Side-chain changes in a minibinder against a bacterial helix-turn-helix protein

The surface that the binder covered was made of a stretch of beta strands and the loops and helices beside them, with aliphatic side chains lying among charged ones. It belonged to a bacterial helix-turn-helix domain-containing protein, and the binder was a 74-residue minibinder. Every structure and every effect on binding described here was a model's prediction, not a measurement.

Target sequence: MQTQRDPDYYDRLIDEKEAASYLCYSVRALQNWRVRGGGPLFIKVSGRSVRYTRRDLQQWIADKRVANTGAALS

Starting binder: SNDGGDRIIMATYKEDDEYYYLIFYFKDPNYRYEIERVRKSEYEAKSEDELIDLIAEAMLRIIRRIRARRARQQ

Co-folded model of the target and the binder:
Amino acid sequence: MQTQRDPDYYDRLIDEKEAASYLCYSVRALQNWRVRGGGPLFIKVSGRSVRYTRRDLQQWIADKRVANTGAALS
Amino acid sequence: SNDGGDRIIMATYKEDDEYYYLIFYFKDPNYRYEIERVRKSEYEAKSEDELIDLIAEAMLRIIRRIRARRARQQ
């Protein structure tokens, strides 16, 4: 069985469609977060394009989990 | 991990007859940047997607350097 190795998988730039799919959110949710704040970190590319990395998406998920645990008493 | 000052938040480019100048801006209080040059004779982008690929490859080189530096500091 072949072991998949891509050392750059989590650091590659992905577009907002792929980022939304990775997070199981809509593209519109990502767009709203970019305006309001509170979403995953993104990279502006060439002044108009927006890209993400999976590392930043994972970090954002982890940060949300910690914040939610702190708000929940049980 | 604590890498806020080494997180890239924007990438853009400029060009002349010989080079693309890929410019990466970091998140920190002082807003620093780095520039990577790509020689057009070696890599000429014919579309926005190919230009974004060049930017993405340069960003991976920067990320690898940051990680190598951090590993030596620990």

In the starting design, the binder's first strand paired with the target through backbone hydrogen bonds, from I9 to target K44 and from A11 to target K44 and S46. The binder's first helix laid I52, I55, A56 and M59 across a patch formed by target L13, I43 and V45. Farther along, binder R64 and R67 made salt bridges with target D8 and D11, respectively. Each variant was built on the best design so far, the incumbent, and compared with it.

The first variant combined I9V+A56L, and here the changes lowered predicted binding. Binder I9 had paired with the backbone of target K44, and A56 had rested against target L13. The model could not place the variant with confidence, and this result alone could not assign the loss to either change.

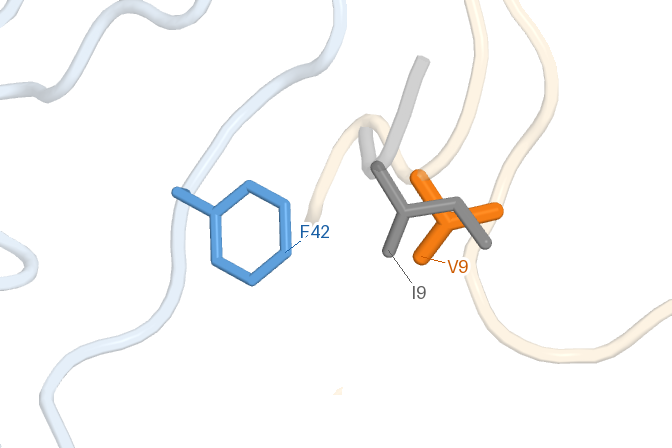
I9V laid onto the incumbent's pose near target F42, with the old side chain gray, the new one orange and the target's residues blue. In every panel, a dashed line is a polar contact in that particular model; the text follows the consensus of the predictions, so the two can differ.

Introduced into the incumbent, L60M produced a computed loss in binding. The helix leucine had lain against target D8 and D11, whereas the methionine variant had no dependable pose. A longer, more flexible side chain may have fitted that spot less well.

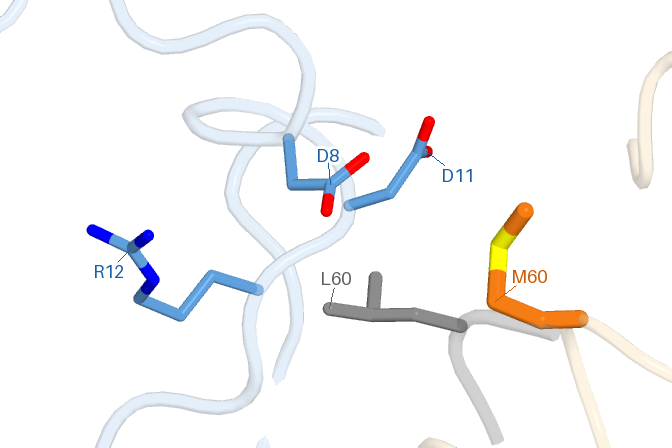
L60M with target D8, D11 and R12.

Introducing I55E into the binder decreased its predicted affinity. I55, in the helix, had touched target V45, and with glutamate the binding arrangement became uncertain. Placing a carboxylate against a nonpolar side chain probably cost hydration without supplying a partner for the charge.

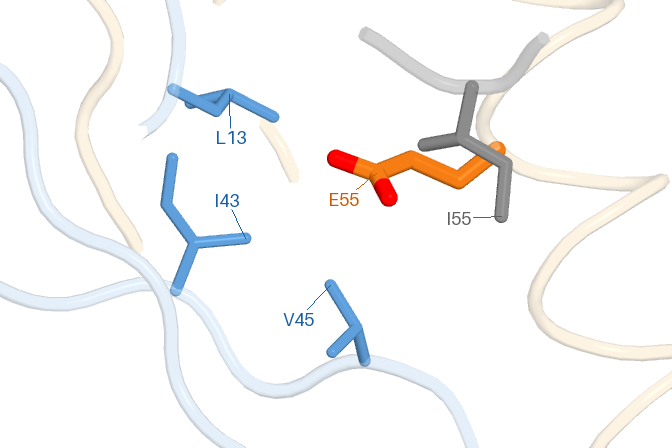
I55E with target L13, I43 and V45.

For R7F+I52Y, modelled binding deteriorated relative to the incumbent. R7, in a binder loop, had leaned on target L41 and formed a salt bridge with target D56, while I52 had met target V45 and R51. No reliable pose emerged. Phenylalanine could not keep the salt bridge and tyrosine may have crowded the helix face, but the two effects were not separated.

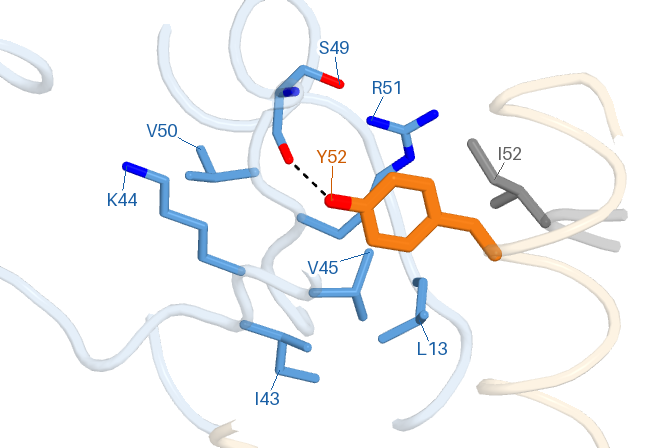
I52Y with nearby target residues, including L13, I43, V45 and R51.

By the model's reckoning, the L60K variant was a weaker binder than the incumbent. Lysine might have seemed a natural partner for target D8 and D11, which the leucine had touched, yet the model found no convincing placement. Nearby opposite charges were evidently not enough to make it fit.

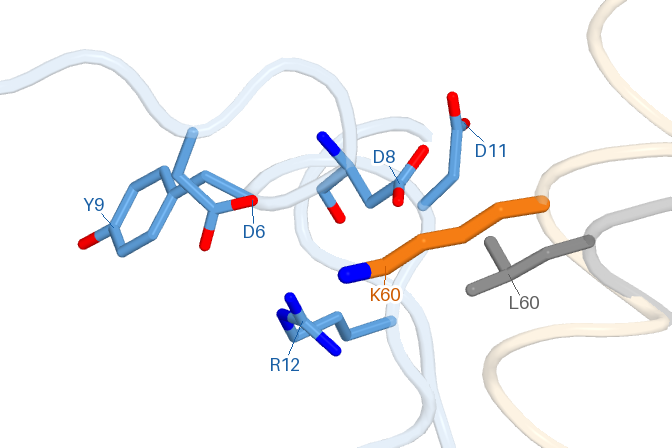
L60K laid onto the incumbent's pose near target D6, D8, Y9, D11 and R12.

Next came M10E, which lowered predicted binding. M10, in the binder's pairing strand, had lain along target K44, and the glutamate variant could not be positioned reliably. Lysine has a long hydrocarbon stem beneath its charged tip, and methionine may have suited that stem better than a shorter, charged residue did.

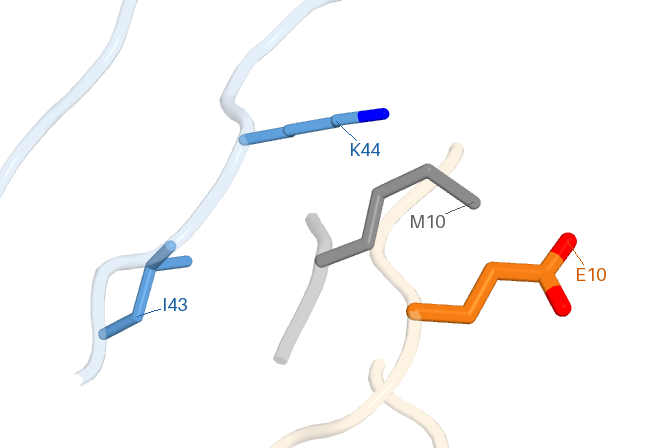
M10E laid onto the incumbent's pose beside target I43 and K44.

Introduced into the incumbent on its own, A56L produced a predicted gain in binding. Alanine had reached only target L13, while leucine kept that contact and extended to target R51, probably filling spare room beneath the helix. The result also pointed to I9V as the harmful change in the first variant. A56L was carried forward.

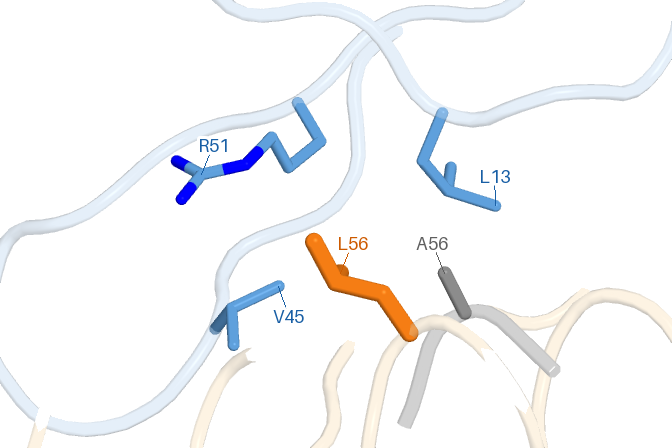
A56L with target L13, V45 and R51.

Introducing M59I+L60Q into the binder greatly increased its predicted affinity. I59 touched target L13 and I43, as methionine had. At binder position 60, leucine had rested against target D8, D11 and R12, whereas glutamine formed hydrogen bonds to the backbone of target D11 and L13. An amide can both donate and accept such bonds, which plausibly suited this stretch of backbone. Elsewhere, binder L56 gained a contact with target V45, and binder R67 a hydrogen bond to the backbone of target P7. The gain belonged to the pair, and both changes joined A56L in the incumbent.

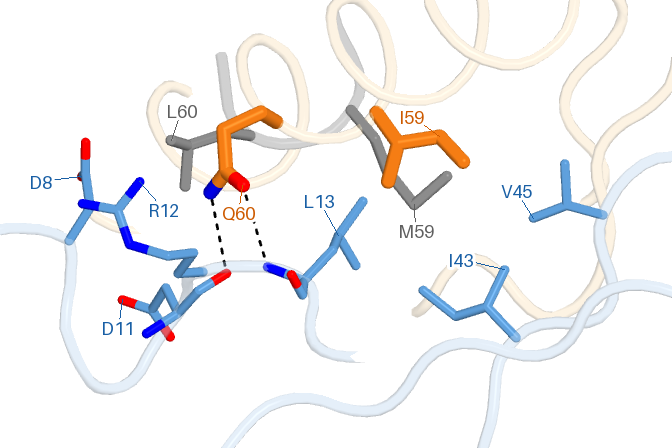
M59I+L60Q with target D8, D11, R12, L13, I43 and V45.

M10E was tried again in this background, and here it sharply lowered predicted binding. Methionine had still been lying against target K44, and glutamate again left the pose unresolved. The remodelled helix apparently could not make up for this change in the strand.

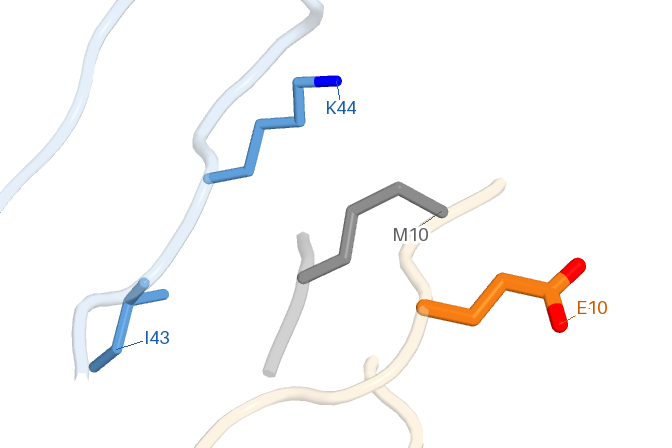
M10E overlaid on the incumbent's pose, with target I43 and K44.

Introduced alone into the incumbent, I9V produced a large computed loss in binding, in line with the earlier suspicion. I9 had made a backbone hydrogen bond with target K44, and the variant had no trustworthy pose. Valine offers the same backbone groups, so the contacts did not explain the loss.

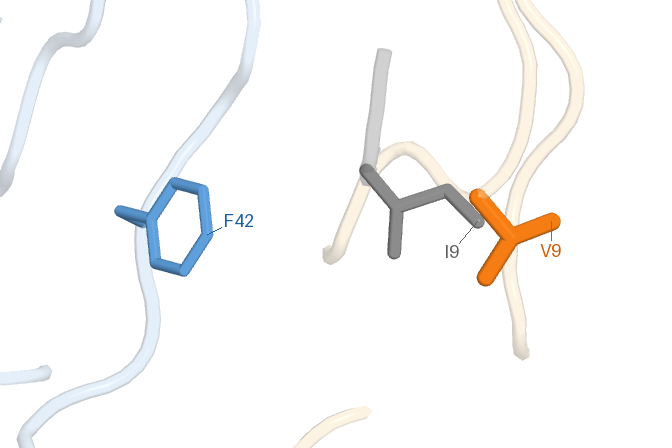
I9V overlaid on the incumbent's pose, with target F42.

Introducing M10S into the binder greatly decreased its expected affinity. With serine replacing the methionine that had lain on target K44, the model could not settle on a placement. Because serine is neutral, glutamate's charge was unlikely to be the whole problem at this position. Both replacements lacked a long nonpolar side chain.

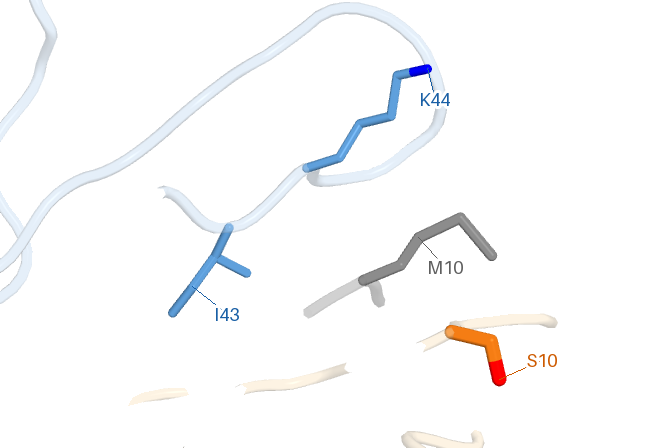
M10S laid onto the incumbent's pose beside target I43 and K44.

For Q60L, predicted binding deteriorated steeply relative to the incumbent. Restoring leucine removed the amide that had bonded to the backbone of target D11 and L13, and the pose became uncertain. Since I59 stayed in place, this reversal showed that the earlier paired gain depended on Q60, though it left open whether I59 added anything.

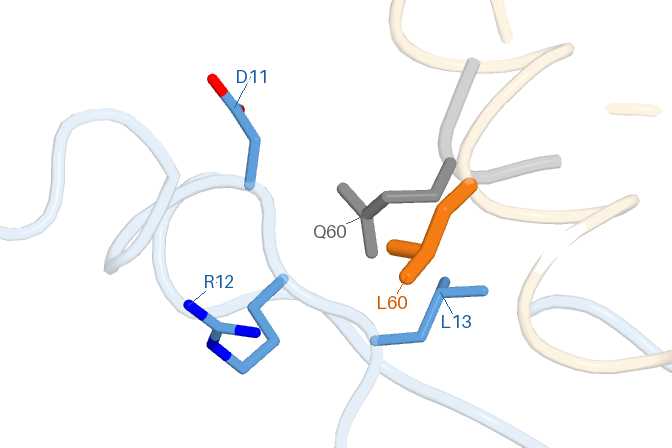
Q60L laid onto the incumbent's pose near target D11, R12 and L13.

By the model's reckoning, the M10E+I52K variant was a far weaker binder than the incumbent. Binder M10 had contacted target K44, and I52 by then lay against target S46. The variant could not be placed with any assurance. M10E had already caused a large loss by itself, so little could be learned about I52K.

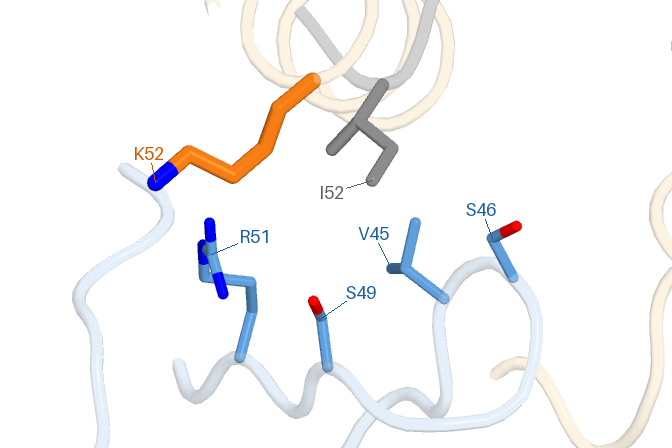
I52K laid onto the incumbent's pose near target V45, S46, S49 and R51.

The change I9L markedly lowered computed binding. Leucine could in principle have kept the backbone bond to target K44, yet no reliable pose was found. Valine had kept isoleucine's beta branching and leucine its size, so the strand may have needed both features together, although the contacts did not show why.

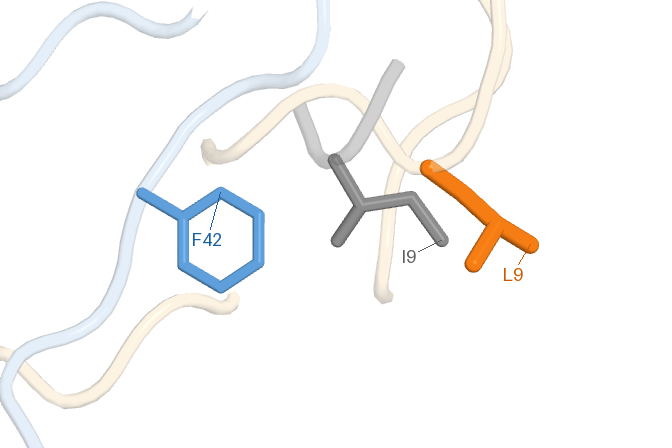
I9L laid onto the incumbent's pose near target F42.

Introduced into the incumbent, I63H produced a large predicted loss in binding. I63, about a helical turn beyond Q60, had pressed against target D11, and the histidine variant's placement was unclear. A flat, polar ring may have been a poor substitute for that aliphatic shape, even beside an acidic residue.

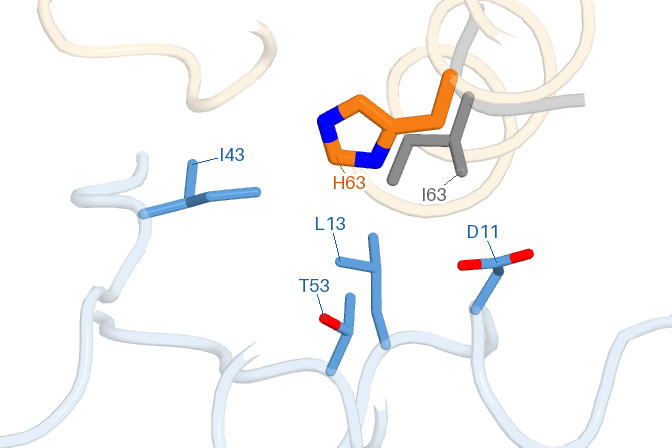
I63H laid onto the incumbent's pose near target D11, L13, I43 and T53.

Introducing R70A into the binder increased its predicted affinity. Neither arginine nor alanine at this helix position made a lasting contact with the target, so direct contacts did not account for the gain. Elsewhere, binder E48 acquired a salt bridge with target R48, while binder R67 came to rest on target R55 and gave up its bond to the backbone of target P7. Removing a charge from an arginine-rich stretch may have eased repulsion or steadied the helix. R70A was carried forward.

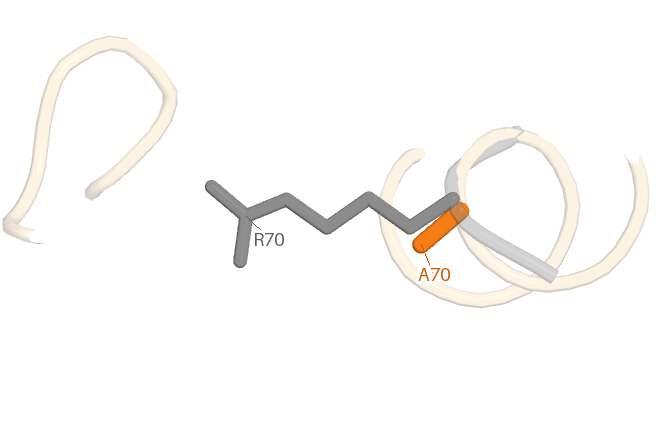
R70A, with no target residue near enough to be drawn.

For R7K+Q60D, modelled binding deteriorated severely relative to the incumbent. Binder R7 had engaged target L41 and D56, and Q60 the backbone of target D11 and L13, whereas the variant had no credible pose. Lysine kept the positive charge but lacked arginine's broad guanidinium group, and aspartate was shorter than glutamine and lacked its hydrogen-bond donor. Either change, or both, could have been responsible.

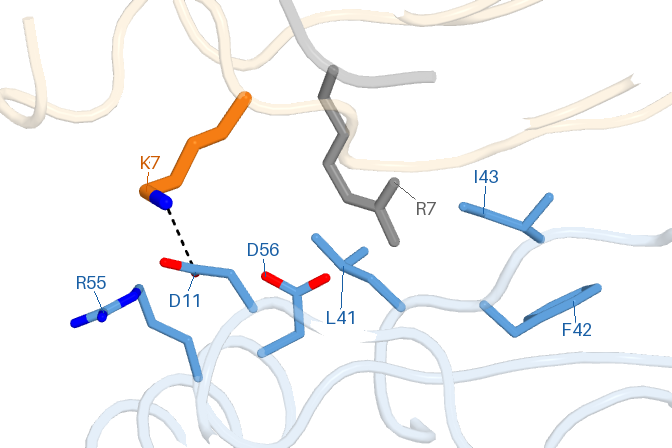
R7K with nearby target residues, including L41, R55 and D56.

The best design overall carried A56L+M59I+L60Q+R70A. It was predicted to bind far better than the starting design, and its interface was modelled with confidence.

Final binder: SNDGGDRIIMATYKEDDEYYYLIFYFKDPNYRYEIERVRKSEYEAKSEDELIDLILEAIQRIIRRIRARAARQQ

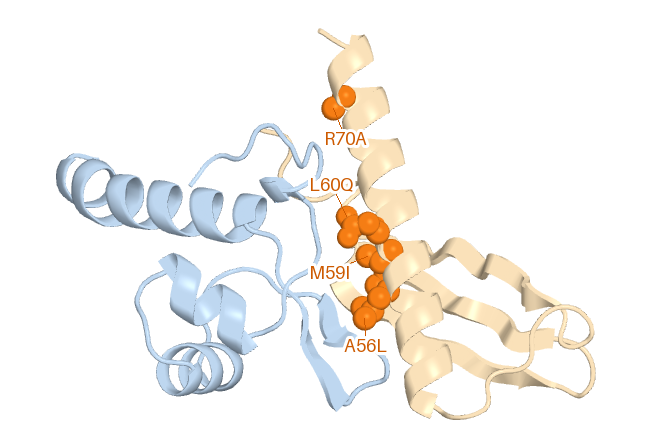
The whole final complex, with the target pale blue, the binder pale orange and the side chains that differ from the start as orange spheres.

Taken together, the predictions favored a binder that held this target with both a strand and a helix. In the strand, which paired with the backbone of target K44 and S46, they favored isoleucine at binder position 9 and a long nonpolar methionine at 10. Over target L13, I43 and V45, they favored aliphatic helix residues: leucine rather than alanine at 56, and isoleucine rather than glutamate at 55. Isoleucines at 52 and 59 completed that face, though neither position was changed alone. Binder position 60 did best with glutamine, whose neutral amide reached the backbone of target D11 and L13, and position 63 with isoleucine. Around this core, binder R7, E48, R64 and R67 formed salt bridges with target D56, R48, D8 and D11, respectively, none of them tested in isolation, and alanine was preferred to arginine at binder position 70. The predictions argued against even conservative swaps at binder position 9, shorter polar residues at 10, a negative charge at 55, leucine, methionine or lysine at 60, and histidine at 63. They also argued against trading a packed nonpolar side chain for a charged one merely because the target carried the opposite charge nearby.